Student: A phenylalanine on a strand, with acidic residues nearby, marks this site on a DUF7683 domain-containing protein from Vibrionaceae.

The target: MKVVVEAFDKESELLVFEIEIEKLHLDKIKQIAGLTEDDMNFLLSGAGGFDLSADQVKEIEMATSKAIYRLDCDFQLGTGA

The starting antibody Fv: VH: QVQLQESGPGLVKPSETLSLTCTVSGFSVSDFNLHWVRQAPGKGLEWLGVITKHGIAYYNTPFTSRLTISVDTSKNQFSLKLSSVTAADTAVYYCARLHRTSLNHWGQGTLVTVSS VL: EIVLTQSPDFQSVTPKEKVTITCRASQSVSKNLHWYQQKPDQSPKLLIKHVSELMSGIPSRFSGSGSGTDFTLTINSLEAEDAATYYCQQYGNVIATFGQGTKLEIK

Predicted complex (target, then binder):
């Protein structure tokens, strides 16, 4: 499993795309998302994720140099295959 | 539209295996974490377990030896098997889908009675 | 296991009253606390996620607050259709738990 930012269509709730977060960025992403160590353990279990605000997504874009944010999507920090 | 529907026998004999299927539409079972919750008559909600979109199952502690949750992607279904049932397992069984962080879509529920 | 204890178990209420339901967790769940409404013979319905985030279509008379171990669901100006059982639920680890429920009836 890998840590991803998941983008869900606001109307259908279906996954539109996901962006992998490389391991070197995980500490910064933990800080941006405000996650405790227990939260990280839950995330890495694959059992759930954490909603991200538009501002948090934009901070992740800056930290990772990846284009992520879209107005028609909701975002979650989650796990992918 | 997202829909979940439980199906299976309404009556199961003690010591046998309770087997239920949740048929879903509007999404693929492989894309979401899928939960089972039950409610004994007149009682509160009891979380049973989840199968993640990664194929990993987590079970509530009292059920770890008796409960199996599985997915059939070809039929777009997921299922519950609970072995060695007793009258205490009589309940309405719900399937539910996690979206983002919470269970926002539920099936209608199906009553299973464990009786001789 | 994280145990959620709701208070009260039951309350008979008059329309237009303010109703407060509490949920106490045996250990911190941070903000991973959600509220569900269940009417007789119906499936549970998600009202509020992450303590205070109202789901789409839920009336603004519902609100939530709290953090850590102590959480509150508030109904400002109760309406007759709010007669139901309310459950808190935590999902901050791989094993979710529900509170025992709070039943509201109309006087």
């Amino acid at each position: 499993m890998k840590v991803v930012v998941e983008a869900f269509d606001k109307e259908s709730e279906l996954l539109v795309f996901e962006i992998e977060i490389e391991k070197l960025h995980l500490d910064k992403i933990k800080q941006i998302a405000g996650l405790t160590e227990d939260d990280m353990n839950f995330l890495l279990s694959g059992a759930g994720g954490f909603d991200l605000s538009a501002d948090q997504v934009k901070e992740i874009e800056m930290a990772t140099s990846k284009a992520i944010y879209r107005l028609d999507c909701d975002f979650q920090l989650g796990t992918g295959a | 539209q997202v829909q979940l529907q439980e199906s299976g026998p309404g009556l199961v004999k003690p010591s046998e295996t309770l087997s239920l299927t949740c048929t879903v539409s509007g999404f693929s079972v492989s894309d979401f974490n899928l939960h089972w919750v039950r409610q004994a008559p007149g009682k509160g909600l009891e979380w049973l377990g989840v199968i993640t979109k990664h194929g990993i199952a987590y079970y509530n502690t009292p059920f770890t030896s008796r409960l199996t949750i599985s997915v059939d992607t070809s039929k777009n279904q997921f299922s519950l098997k609970l072995s060695s049932v007793t009258a205490a397992d009589t309940a309405v069984y719900y399937c539910a889908r996690l979206h983002r962080t919470s269970l926002n879509h539920w099936g209608q529920g199906t009553l299973v009675t464990v009786s001789s | 296991e994280i145990v959620l204890t709701q208070s009260p178990d039951f309350q008979s209420v008059t329309p237009k009253e303010k109703v407060t339901i509490t949920c106490r967790a045996s250990q911190s769940v941070s903000k991973n606390l959600h509220w569900y409404q269940q009417k007789p013979d119906q499936s549970p319905k998600l009202l509020i996620k992450h303590v205070s985030e109202l789901m789409s279509g839920i009336p603004s008379r519902f609100s939530g607050s709290g953090s850590g171990t102590d959480f509150t669901l508030t109904i400002n100006s109760l309406e007759a259709e709010d007669a139901a059982t309310y459950y808190c639920q935590q999902y901050g680890n791989v094993i979710a738990t529900f509170g025992q429920g709070t039943k509201l009836e109309i006087k």

Tutor: That is Phe8. Numbering runs sequentially along each chain; antibody residues carry VH or VL, and unlabelled residues are the target's. The structures and binding effects, however plausible, are only predictions.

Student: Is binding lower or higher after VH Asn104Ser + VL Lys49Arg + VL Gly92Leu?

Tutor: Neither; it is predicted to be essentially the same. VH Ser104 loses a hydrogen bond to Glu13, while framework residue VL Arg49 moves its salt bridge from Asp51 to Glu13, perhaps compensating. VL Leu92 only grazes the target. The starting design remains the current lead, on which each trial builds.

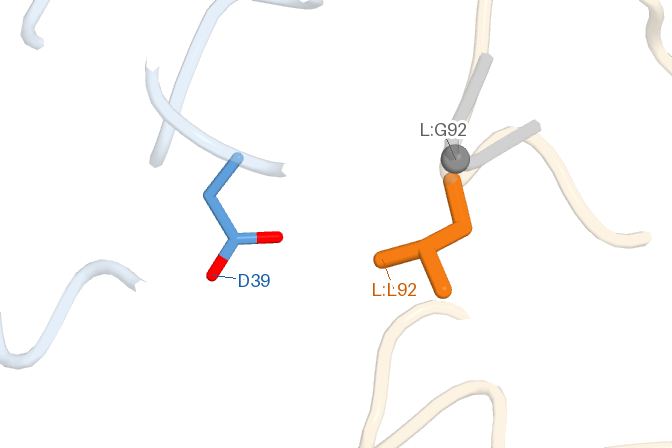
VL Gly92Leu is shown with Asp39, the old side chain gray, the new orange and the target blue. Dashes in these pictures mark polar contacts in a single prediction; some don't hold up in repeat predictions, and the text doesn't count them.

Student: Before I order VH His54Tyr, does it hurt binding?

Tutor: Yes, predicted binding suffers badly. This CDR-H2 position keeps its contacts with Met1, Thr79 and Gly80 and adds Gly46 and Ala81, so the contacts don't explain the loss.

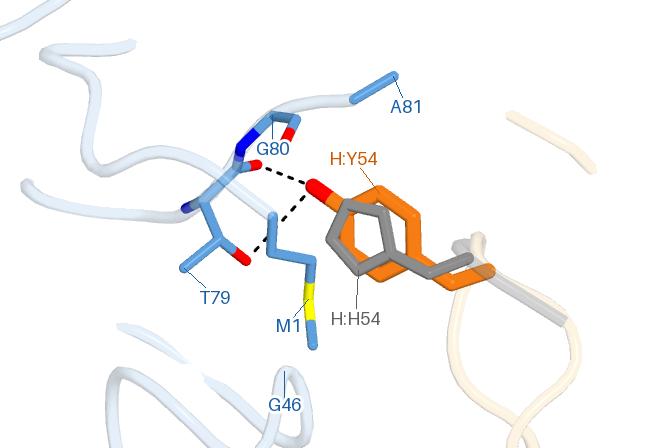
VH His54Tyr is shown with Met1, Thr79 and Gly80.

Student: Does VH Asn33Ser + VH His54Phe reduce affinity?

Tutor: Yes, computed affinity falls sharply. VH Ser33 still bonds to the Gly46 and Ala47 backbone, but VH Phe54 loses the hydrogen bonds to Thr79. Larger rings may suit that position poorly, though neither mutation is isolated.

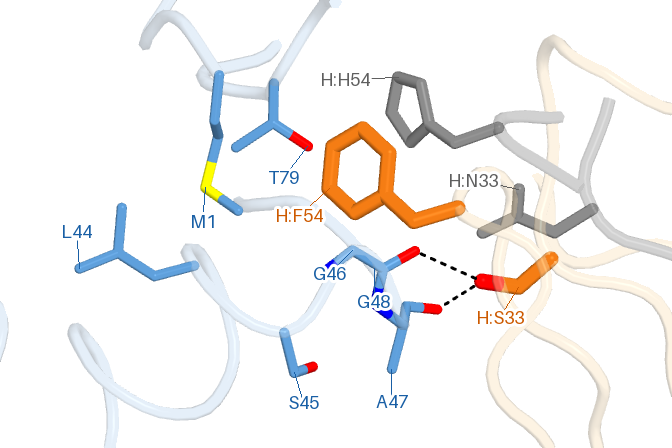
VH Asn33Ser + VH His54Phe is shown with Gly46, Ala47 and Thr79.

Student: What happens with VH Arg100Met + VH Asn104Lys?

Tutor: Modelled binding improves, making this the current lead. In CDR-H3, VH Met100 gives up salt bridges to Asp51 and Asp74 but lies against both, along with Phe8 and Phe75. VH Lys104 turns a hydrogen bond with Glu13 into a salt bridge. Either nonpolar packing or the new charge pair could be responsible.

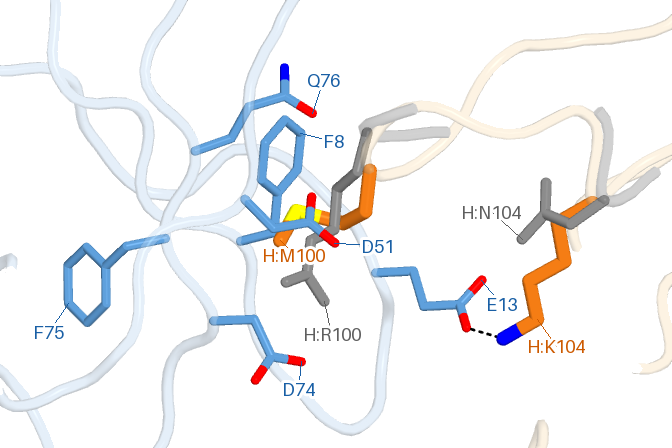
VH Arg100Met + VH Asn104Lys is shown with Phe8, Glu13, Asp51 and Asp74.

Student: Is binding lower or higher after VH Asn33Ser + VH Arg97Ile + VL Asn32Asp?

Tutor: About level in the prediction, so the current lead stays. VH Ser33 bonds to Ala47 but no longer Gly46, VH Ile97 drops a marginal Glu13 contact, and VL Asp32 puts negative charge near Asp39. New contacts from VH Phe27 to Glu13 and Leu14 may offset this.

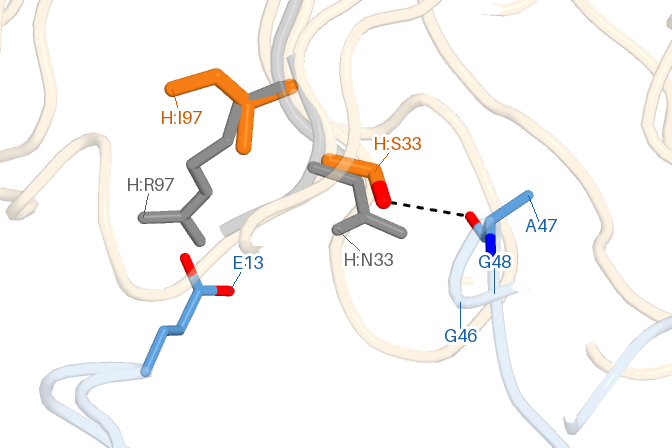
VH Asn33Ser + VH Arg97Ile is shown with Glu13, Gly46 and Ala47.

Student: Before VH Asn33Phe goes on the order sheet, does it hurt?

Tutor: Yes, expected binding suffers greatly. The ring rests on Ala47 and Gly48 but cannot replace this CDR-H1 asparagine's hydrogen bonds. The loop's backbone apparently needs a small polar partner.

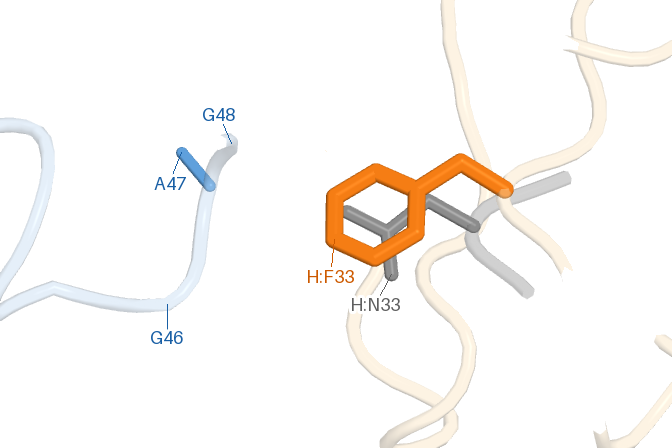
VH Asn33Phe is shown with Gly46, Ala47 and Gly48.

Student: Does VH Thr52Phe + VL Val94Leu reduce affinity?

Tutor: Yes, predicted affinity drops steeply. Both larger residues still meet Ala47, but VL Leu94 loses Phe42, and the bonds from VH Asn33 to Gly46 and VH His54 to Thr79 disappear. Added bulk may unseat these neighbours.

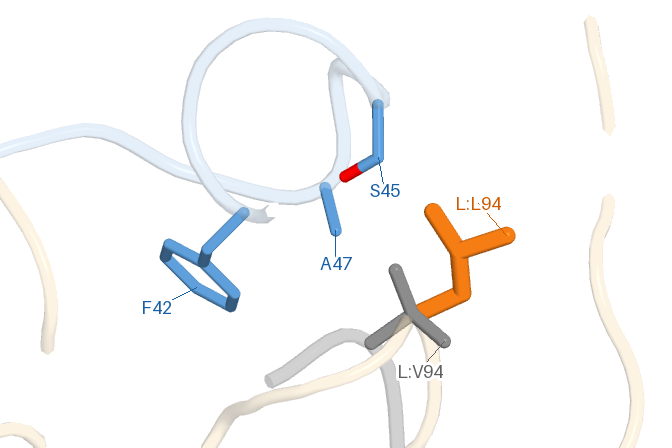
VL Val94Leu is shown with Phe42, Ser45 and Ala47.

Student: What happens with VH Tyr58Arg + VL Tyr91Asn?

Tutor: Computed binding deteriorates severely. The tyrosines' hydrogen bonds to the backbone of Ser45 and Ala47, respectively, vanish, and VL Asn91 makes no lasting contact. VH Asn33 also loses its bonds, suggesting a wider disturbance along this loop.

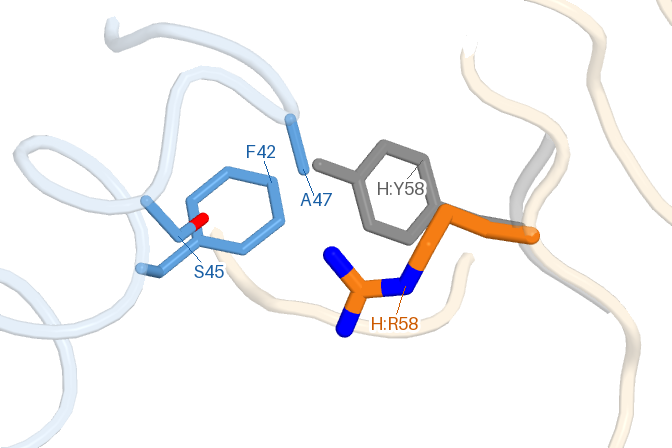
VH Tyr58Arg is shown with Ser45 and Ala47, the old binder overlaid on the new pose.

Student: Is binding lower or higher after VL His50Tyr + VL Val94Leu?

Tutor: Much lower, by prediction. VL Tyr50 touches Asp51 without histidine's hydrogen bond, and VL Leu94 merely brushes Phe42 and Ala47, where valine sits snugly. Either loss could matter.

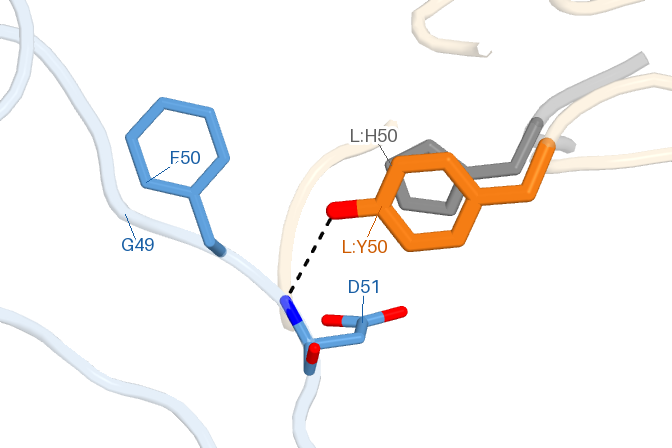
VL His50Tyr is shown with Gly49, Phe50 and Asp51.

Student: Would ordering VL Gly92Phe cost me binding?

Tutor: Yes, modelled binding suffers. This CDR-L3 ring only skims Asp39 and Phe42, adding little over glycine, while VH Thr52 loses Ala47 and VH Thr101 loses its backbone bond to Gln76. The cost may be indirect.

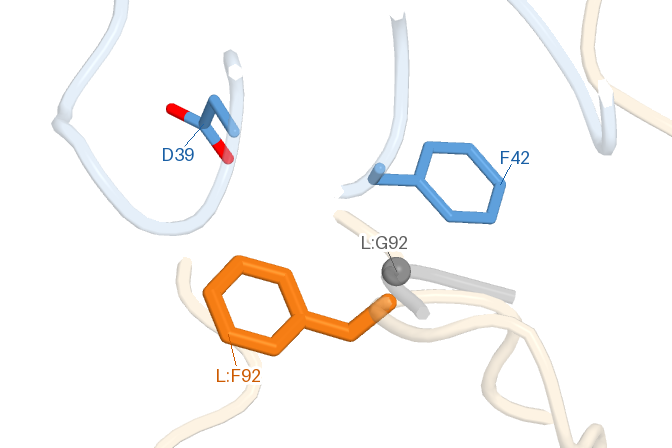
VL Gly92Phe is shown with Asp39 and Phe42.

Student: Does VH Tyr58Arg + VL Gly92Lys reduce affinity?

Tutor: Yes, a large reduction is predicted. VH Arg58 again loses Ser45, and VH Asn33 again lets go of the loop backbone, while VL Lys92 hardly reaches Asp39. The repetition points toward the missing tyrosine.

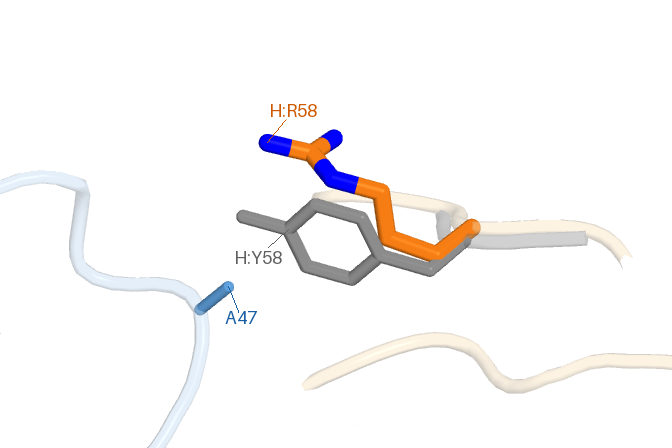
VH Tyr58Arg is shown with Ala47, the old binder overlaid on the new pose.

Student: What happens with VH His54Asn + VH Thr101Ser + VL Tyr91Leu?

Tutor: Binding is expected to improve, and this becomes the current lead. VH Asn54 keeps a hydrogen bond to Thr79. VH Ser101 trades packing against Gly49 and Phe50 for side-chain hydrogen bonds to Asp51, Gln76 and the Gly49 backbone. VL Leu91 loses the Ala47 bond, which therefore seems dispensable here. No single mutation can take the credit.

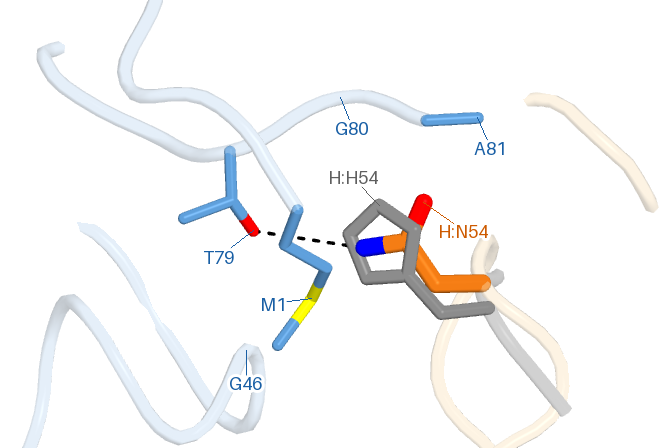
VH His54Asn is shown with Met1, Thr79 and Ala81.

Student: Is binding lower or higher after VH His99Tyr?

Tutor: Higher, by prediction, so it joins the current lead. Like histidine, tyrosine lies against Phe8 and Glu13, and VH Arg97 gains a bond to the Glu13 backbone. The larger ring may fit Phe8 better.

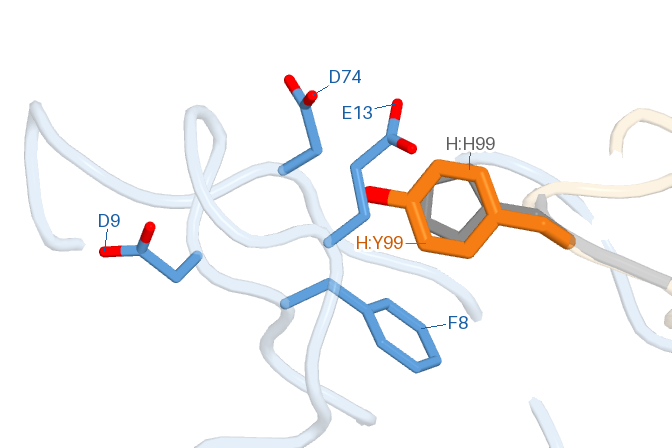
VH His99Tyr is shown with Phe8 and Glu13.

Student: Before I order VH Phe32Tyr + VH Ser101Arg + VL Val94Lys, does it hurt?

Tutor: Yes, computed binding suffers heavily. VH Arg101 forfeits serine's bonds to Asp51 and Gln76, VL Lys94 loses Ala47, and VH Tyr32 exchanges Leu14 packing for a Glu13 backbone bond. Long charged side chains may fit poorly where compact ones sit.

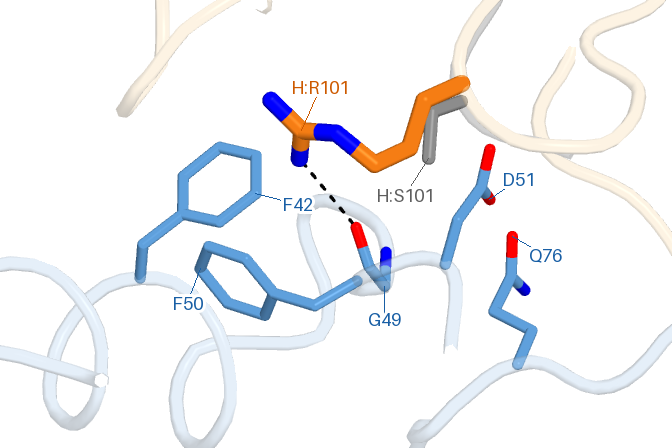
VH Ser101Arg is shown with Gly49, Phe50, Asp51 and Gln76.

Student: Does VL Gly92Lys alone reduce affinity?

Tutor: No, predicted affinity holds about steady, and the current lead stays. Where glycine scarcely meets the target, lysine forms a salt bridge with Asp39, but VL His50 loses Asp51. This further implicates VH Tyr58Arg in the earlier pairing.

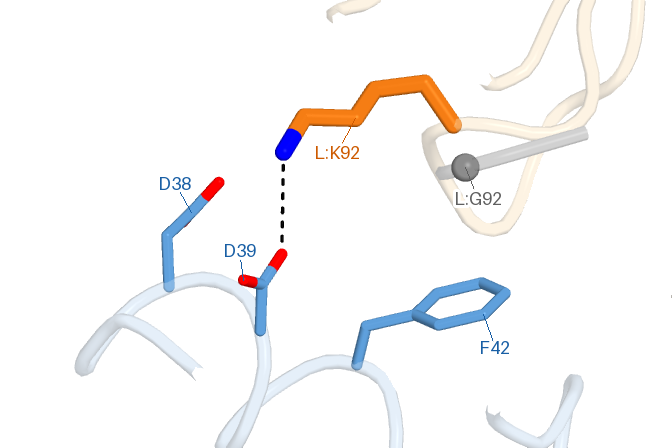
VL Gly92Lys is shown with Asp38, Asp39 and Phe42.

Student: What happens with VH Tyr99His + VH Lys104Thr?

Tutor: Modelled binding deteriorates. VH His99 still meets Phe8 and Glu13, while VH Thr104 loses the Glu13 salt bridge, which VH Arg97 takes up. Undoing the favorable tyrosine might explain the drop by itself, so lysine's share is uncertain.

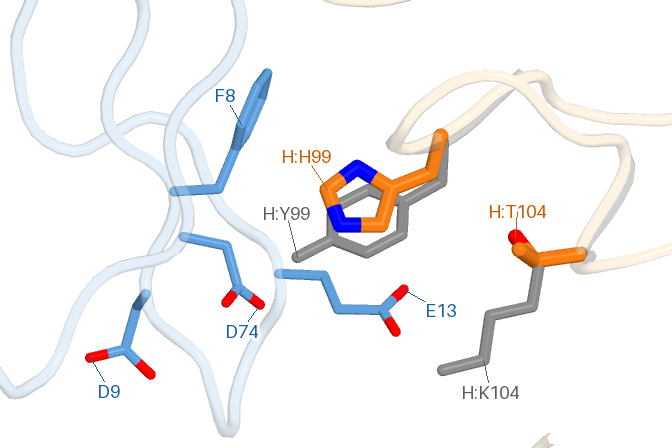
VH Tyr99His + VH Lys104Thr is shown with Phe8 and Glu13.

Student: Is binding lower or higher after VH Phe27Tyr + VH Tyr99Arg + VL Gly92Tyr?

Tutor: Far lower, by prediction. VH Arg99 adds salt bridges to Glu13 and Asp74, VH Tyr27 settles against Leu14, and VL Tyr92 bonds to Asp39, although VL His50 loses Asp51. These contacts don't account for the decline.

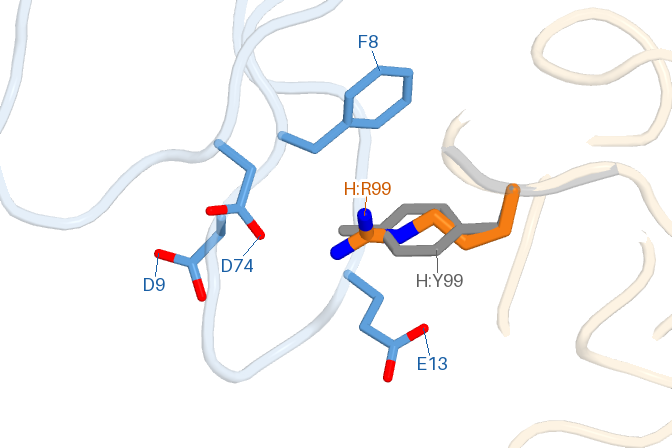
VH Tyr99Arg is shown with Phe8, Glu13 and Asp74.

Student: Which design comes out best?

Tutor: The one carrying VH His54Asn + VH His99Tyr + VH Arg100Met + VH Thr101Ser + VH Asn104Lys + VL Tyr91Leu. It is predicted to bind far better than the start, with a confidently modelled interface.

Its sequence: VH: QVQLQESGPGLVKPSETLSLTCTVSGFSVSDFNLHWVRQAPGKGLEWLGVITKNGIAYYNTPFTSRLTISVDTSKNQFSLKLSSVTAADTAVYYCARLYMSSLKHWGQGTLVTVSS VL: EIVLTQSPDFQSVTPKEKVTITCRASQSVSKNLHWYQQKPDQSPKLLIKHVSELMSGIPSRFSGSGSGTDFTLTINSLEAEDAATYYCQQLGNVIATFGQGTKLEIK

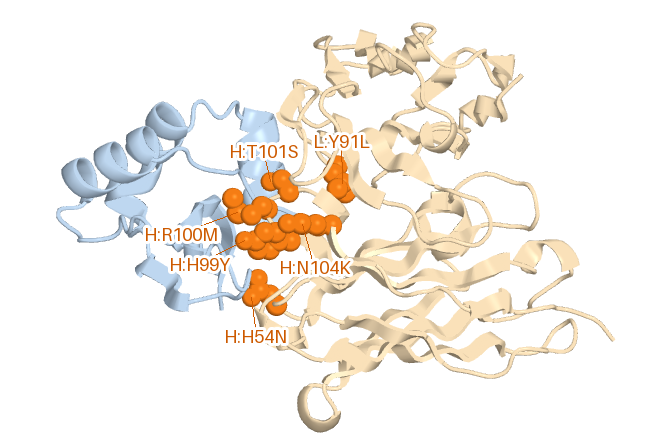
The whole complex shows the target pale blue, the binder pale orange and the changed side chains as orange spheres.

Student: So what does this target want?

Tutor: Around Phe8, the predictions favor aromatic and nonpolar packing from VH Phe32, VH Tyr99 and VH Met100, though only the tyrosine's benefit is isolated. Along Ser45 to Ala47, they favor hydrogen bonds to the backbone from VH Asn33 and VH Tyr58, with compact VH Thr52 and VL Val94 alongside. Small polar residues suit VH 54, facing Thr79, and VH 101, facing Asp51 and Gln76. Lysines pair with the acids: VH Lys53 with Glu6 and Glu18, VH Lys104 with Glu13, and VL Lys49 with Asp51.

The predictions disfavor large rings at VH 33, VH 54 and VL 92, and combinations that enlarge VH 52 or VL 94 or put arginine at VH 58, VH 99 or VH 101. Although the site is acidic, extra salt bridges do not reliably improve predicted binding.